# Designing a Helical Binder for an NTF2-Family Protein

Our target was a nuclear transport factor 2 family protein from Rhodobacterales, and the stretch we modelled may be one domain of it. Proteins of this family typically fold into a cone, with a curved sheet wrapped around by helices.

The target sequence: MLAADILQKFVDEMGEAVMRERFDDYRAGVRLPLDILTSVASLTVSTVEDLRGGFDDFTEMLRNRSVTDMIRVVMDAGFESPDCVVGIYETNLLSGDQHVVPPFYSKMWLCRSGDAWQATKIHNTTQDHRWPMLLSRVNPVQWPPKELIQ

The site lay on a mixed surface. One helical stretch, from E49 to R65, carried both acidic and greasy residues. Beside it ran a strand, S42 to V45, and around them sat loops including T38 to A41 and V101 to P103.

The binder was a minibinder of 86 residues, and each design changed it by one substitution, made on the working design, meaning the best so far. Every structure and every shift in binding here was computed, not measured in a laboratory.

The starting binder: MSEEEVEKLIESLRNATEKLREIIDSGEKPDDDINFLIEFLKKFVARMGKRVLRDSDLSEELKERLRKQLEEFLEILKEFEESQEQ

Backbone model:
Amino acid sequence: MLAADILQKFVDEMGEAVMRERFDDYRAGVRLPLDILTSVASLTVSTVEDLRGGFDDFTEMLRNRSVTDMIRVVMDAGFESPDCVVGIYETNLLSGDQHVVPPFYSKMWLCRSGDAWQATKIHNTTQDHRWPMLLSRVNPVQWPPKELIQ
Amino acid sequence: MSEEEVEKLIESLRNATEKLREIIDSGEKPDDDINFLIEFLKKFVARMGKRVLRDSDLSEELKERLRKQLEEFLEILKEFEESQEQ
């Protein structure tokens, strides 16, 4: 199975868990501690309680914006090791057929757990890079290219 | 939460505060996707900080350091949000 197929299936399943507000399905896809990196902060989620809090906050934000669909599109992915997939995907948050925010990008690390994959780290960025300090580790020349995969 | 994890949180908040100051000083207005992500981060960090401050197993000195850093972070976020409403 290609790394991109693994990541696409994973983000589709996690997106469904979010849209259906099924925390148990979401939790199953996360290996704690989970590292979350943004241009503003580097955070570690160490407990199920903290993970649940973030999940509830995120689902509330989606409801407040009347989001009906969360569509992820994998742009590239590769095996960092036999048990670790690293890739980049685009997230589209839609209300009907209209974006509620511009599409944004994430880099994600998946590690194998038996026959399943679990997220261990995520780095959230934006598409247009107008906020360099929030995206300090992202270079526009590098953003869609393989440099973010390597 | 261990003392090491609280120290990492304090440092992350200090770094985030500095980065937000740079954004405000730049004068650039963020897009809605940036504001969406900042809103989520604000809620998440505040929740984690509040939980840590209620933990009876941590030293009062460490809690006071976290409290001060959280106050600075929340103040810069308020300033950031006000700068975007103009």

The modelling could not settle on a reliable placement for this starting binder, so its contacts were unknown.

## I34->E

The first design changed I34, on the binder's second helix, to glutamate. Relative to the starting binder, I34->E was predicted to make a better binder of the target, and it became the working design. The old contacts could not be read, but the new E34 lay against the target's R130. A charged side chain probably suits this polar neighborhood better than a greasy one.

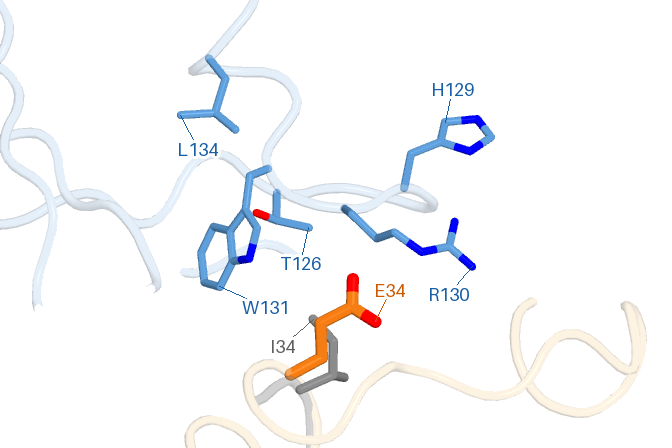
Close-up of I34->E with the target's T126, H129, R130, W131 and L134; the old side chain is gray, the new one orange and the target's residues blue. In every panel, a dashed line is a polar contact in that particular model; the discussion ignores those that don't recur across predictions.

## E28->Q

Next came E28, in the loop before the second helix, changed to glutamine. With E28->Q, the predicted interaction was essentially undisturbed, and the working design stayed as it was. Neither side chain held a steady contact with the target, so losing the charge here probably had little to act on.

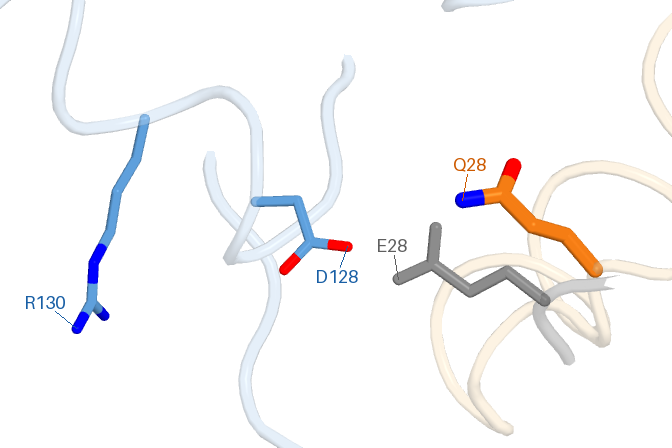
Close-up of E28->Q with the target's D128 and R130.

## E34->K

This design returned to position 34 and swapped glutamate for lysine, reversing the charge. E34->K was predicted to be about neutral for binding relative to the working design, which kept its glutamate. E34 had rested on the target's R130; K34 leaned on the target's T126 instead. The position seems to accept either charge, perhaps because each long, polar chain can find a polar neighbor.

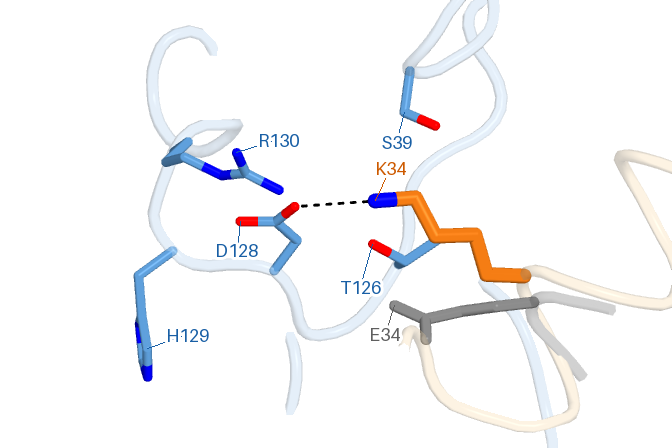
Close-up of E34->K with the target's S39, T126, D128, H129 and R130.

## D31->S

D31 sat in the loop leading into the second helix, and here it became serine. Relative to the working design, D31->S was predicted to make a better binder, so it was carried forward. The contacts say little about why: D31 had no steady partner, and S31 only grazed the target's R130. One possibility is that removing a negative charge eased the crowding with D32 and D33 next door in the binder.

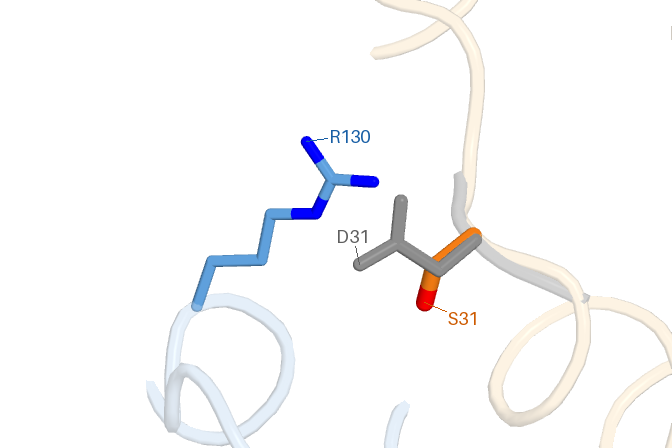
Close-up of D31->S with the target's R130.

## P30->V

One residue earlier in the same loop, proline was replaced by valine. With P30->V, the interaction was predicted to be reinforced, and this became the new working design. Yet the visible contacts went the other way. P30 had lain against the target's W131, while V30 had no steady contact, and the binder's M48 also let go of the target's L43. The contacts do not explain this gain.

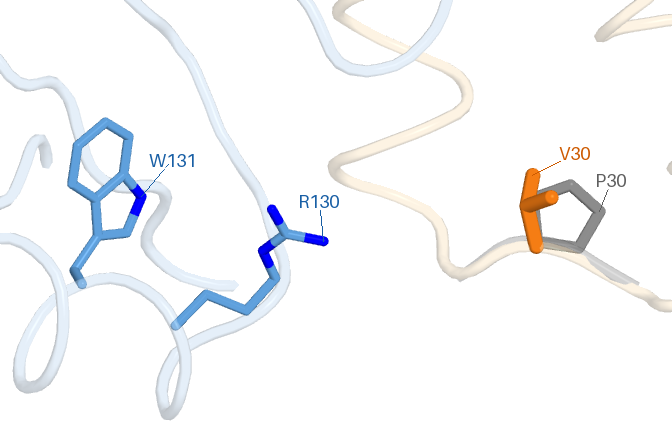
Close-up of P30->V with the target's R130 and W131.

## E5->Q

On the binder's first helix, E5 was changed to glutamine. E5->Q was predicted to be roughly neutral for binding relative to the working design, which was left unchanged. E5 had made only slight contact with the target's S46, and Q5 formed a hydrogen bond with it. Both side chains are polar, which may be why serine tolerated either.

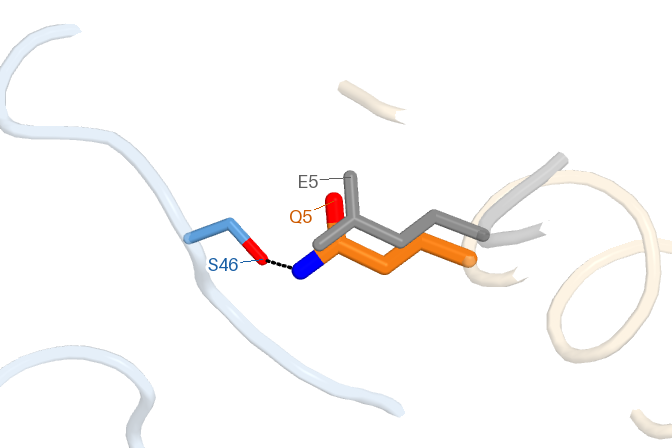
Close-up of E5->Q with the target's S46.

## F40->L

F40, on the second helix, lay over the target's G54, D57, F58 and M61. This design made it leucine. Relative to the working design, F40->L was predicted to give an equivalent binder, and F40 was retained. L40 lost G54 but still covered D57, F58 and M61. Leucine is smaller, but apparently greasy enough to keep most of that surface covered.

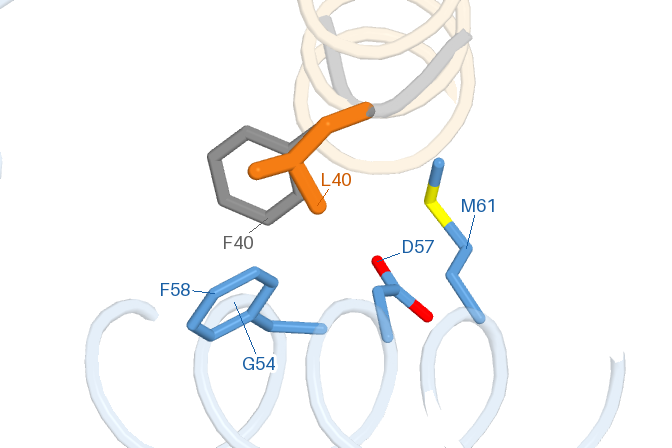
Close-up of F40->L with the target's G54, D57, F58 and M61.

## R47->Y

Further along that helix, R47 was changed to tyrosine. With R47->Y, the interaction was predicted to be badly undermined, and the substitution was dropped. R47 had formed a salt bridge with the target's D57 while resting on G53. Y47 kept G53 and gained a hydrogen bond to the backbone of the target's E49, but it carries no charge to answer D57. The lost charge pairing probably outweighed the new bond.

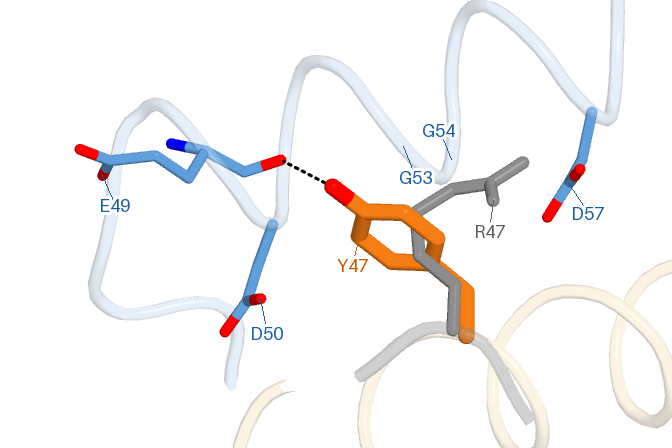
Close-up of R47->Y with the target's E49, D50, G53, G54 and D57.

## F36->V

F36 reached into a greasy cluster on the target: F58, M61, L93, V101 and F104, with R65 alongside. Here it became valine. F36->V was predicted to be strongly detrimental to binding relative to the working design, so F36 stayed. V36 touched only M61. Nearby, the binder's L37 lost F104 and its K43 lost M61. Valine is probably too small to fill the space that phenylalanine had occupied.

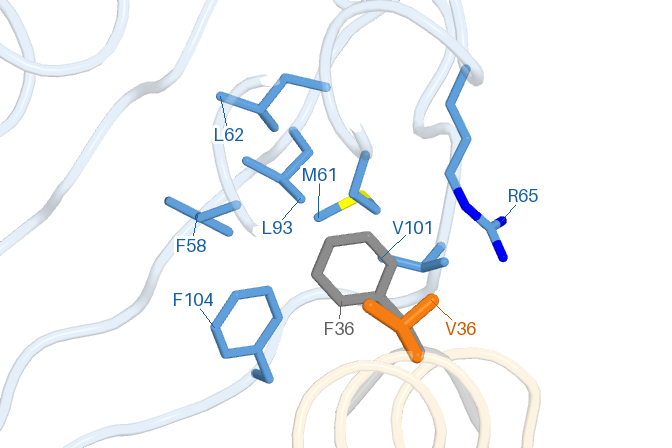
Close-up of F36->V with the target's F58, M61, L62, R65, L93, V101 and F104.

## R51->N

R51, near the end of the second helix, was changed to asparagine. Relative to the working design, R51->N was predicted to make a poorer binder, and it was not kept. R51 had lain along the target's E49 and D50 and formed a salt bridge with D50. N51 managed a hydrogen bond to D50, but a short, neutral side chain likely makes a weaker partner for two acids.

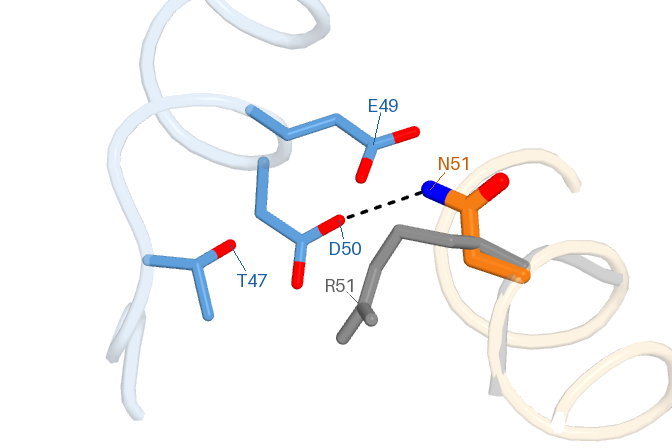
Close-up of R51->N with the target's T47, E49 and D50.

## R51->E

The same arginine was next replaced by glutamate. With R51->E, the interaction was predicted to be severely undermined, and R51 again remained. The salt bridge was gone, and E51 just brushed the target's D50. A negative side chain facing E49 and D50 would be expected to repel them, which fits a larger predicted loss than asparagine's.

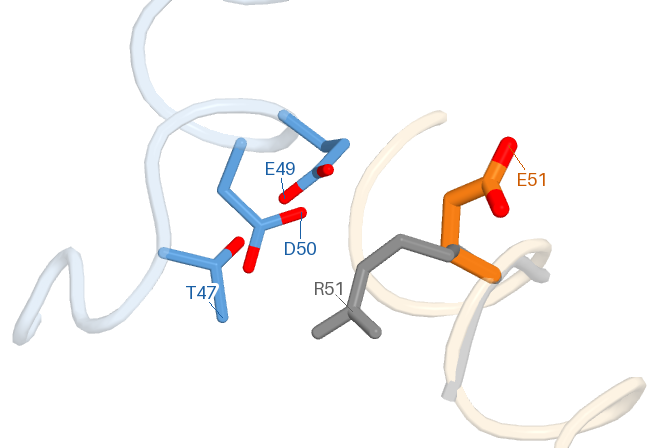
Close-up of R51->E with the target's T47, E49 and D50.

## E39->L

E39 sat against the target's M61 and formed a salt bridge with its R65. This design put leucine there. E39->L was predicted to be detrimental to binding relative to the working design, and it went no further. L39 still covered M61, but the salt bridge disappeared, and the binder's F36 lost its touch on F104. A hydrogen bond from the binder's K19 to the backbone of the target's S39 did not make up the difference. The likeliest reason is that leucine cannot pair with R65's charge.

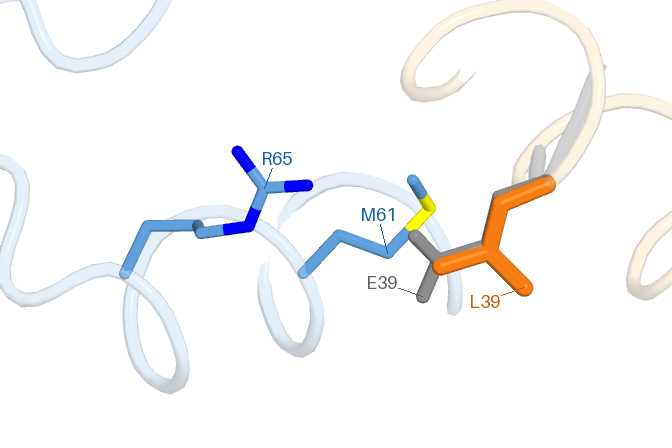
Close-up of E39->L with the target's M61 and R65.

## L41->Y

L41 rested on the target's A41 and L43, and it was changed to tyrosine. Relative to the working design, L41->Y was predicted to make a poorer binder, so leucine was kept. This is a puzzle, because Y41 held both old contacts, added V40 and gained a hydrogen bond to the backbone of the target's S42. The binder's F40 did lose D57. Tyrosine's bulk may have cost more than it gave, but the contacts alone do not show that.

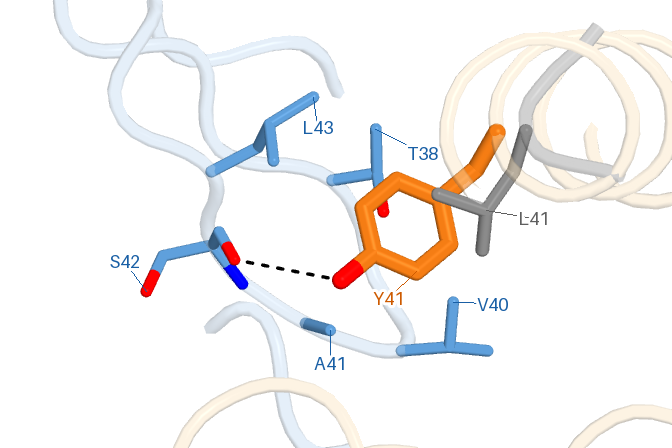
Close-up of L41->Y with the target's T38, V40, A41, S42 and L43.

## D33->S

At the start of the second helix, D33 lay against the target's P102 and T126. It was replaced by serine. With D33->S, the interaction was predicted to be reinforced, and the substitution joined the working design. S33 formed a hydrogen bond to the backbone of P102 and also touched F104, though the binder's F36 gave up its own contact with F104. A small, neutral, polar side chain probably fits this loop more easily than a charged one.

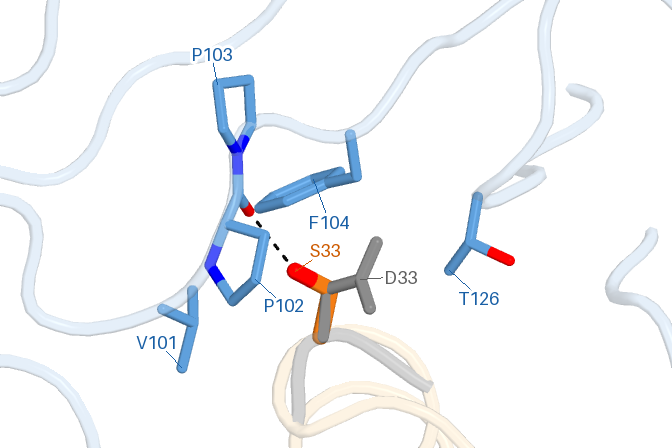
Close-up of D33->S with the target's V101, P102, P103, F104 and T126.

## K43->G

K43 lay along the target's D57 and M61, and this design cut it back to glycine. K43->G was predicted to be detrimental to binding relative to the working design, which kept its lysine. G43 scarcely reached D57 and lost M61. Elsewhere the binder's F40 lost D57 and its R51 lost E49, while F36, L37 and K19 each picked up a contact. Glycine has no side chain to cover M61 or offer charge to D57, which probably explains the loss.

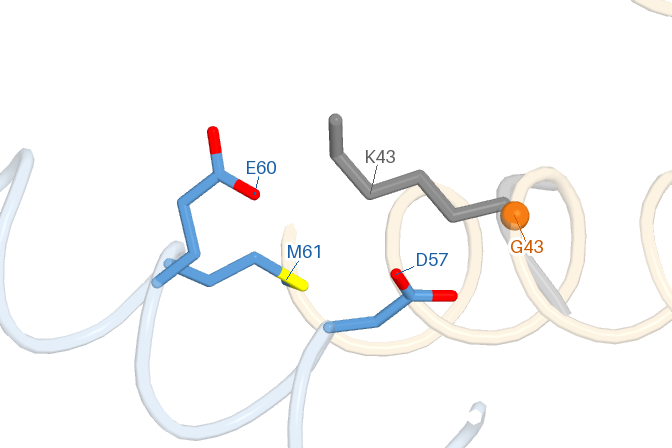
Close-up of K43->G with the target's D57, E60 and M61.

## M48->L

M48 touched the target's D50, and here it became leucine. Relative to the working design, M48->L was predicted to make an equivalent binder, and methionine remained. L48 had a fainter contact with D50. Trading one greasy residue for another beside an acid probably changes little.

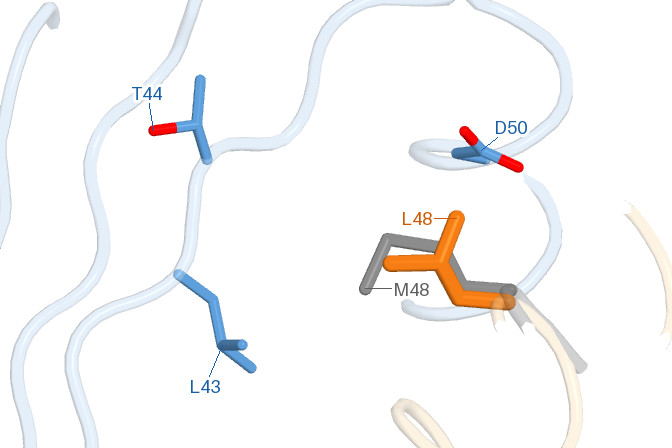
Close-up of M48->L with the target's L43, T44 and D50.

## A16->K

Back on the first helix, A16 sat against the target's A41, and it was changed to lysine. With A16->K, the interaction was predicted to be undermined, and alanine stayed. K16 touched both V40 and A41, but the binder's K19 lost V40. Near the target's E49, the binder's R54 gained a salt bridge while its D55 brought a like charge close. A long, charged chain is probably a poor match for the small, greasy surface at V40 and A41.

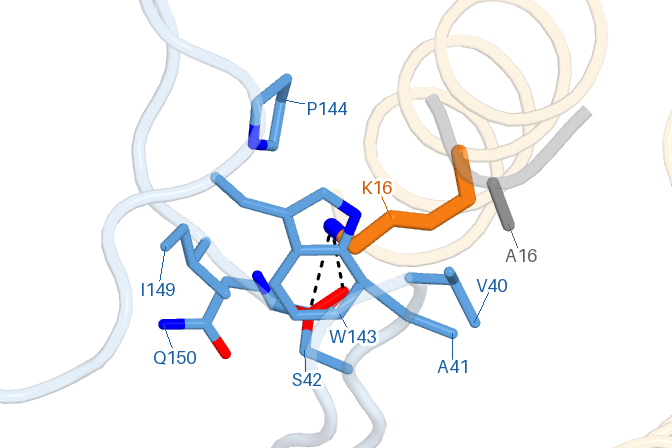
Close-up of A16->K with the target's V40, A41, S42, W143, P144, I149 and Q150.

## The final design

The best design overall was the one reached with D33->S, carrying P30->V, D31->S, D33->S and I34->E together. It was predicted to be a far better binder than the starting one, with a confidently modelled interface. In it, E34 formed a hydrogen bond with the target's S39.

The final binder: MSEEEVEKLIESLRNATEKLREIIDSGEKVSDSENFLIEFLKKFVARMGKRVLRDSDLSEELKERLRKQLEEFLEILKEFEESQEQ

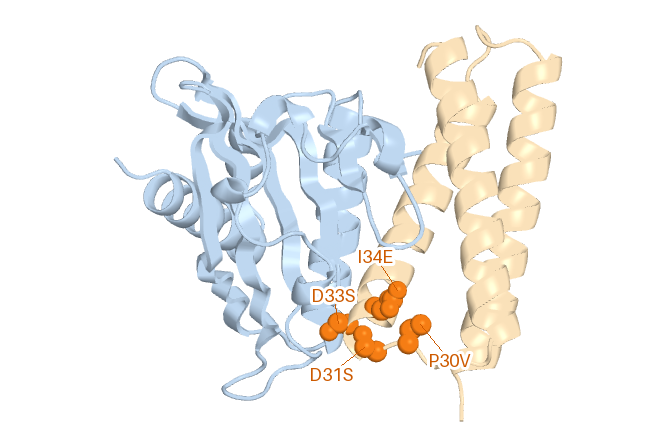
The whole final complex, with the target in pale blue, the binder in pale orange and the side chains that differ from the start as orange spheres.

## What this target wants from a binder

The predictions favor a second helix that alternates grease and charge. F36 carries the greasy core and needs its size, since valine fell far short. Position 40 also wants a greasy side chain, but leucine served about as well as phenylalanine. L41 is best left as leucine over the target's A41 and L43.

Around that core, charge should answer charge. R47 pairs with the target's D57, and R51 with D50 beside E49; neutral replacements were predicted to do worse, and an acid at 51 worse still. E39 should stay acidic for R65, and K43 should keep a side chain that can reach D57 and M61.

On the first helix, position 16 favors something small, while position 5 accepts glutamate or glutamine. At the start of the second helix, serine was favored over aspartate at 31 and 33, and a charged residue over isoleucine at 34, whichever its sign. Valine was favored over proline at 30, for reasons the contacts leave open.

What to avoid, then, is acid facing E49 and D50, lost charge partners for D57 and R65, a shrunken F36, and a long charged chain against V40 and A41. An added contact is no guarantee either: tyrosine at 41 gained several and was still predicted to bind less well. Whether any of these designs truly binds remains to be tested.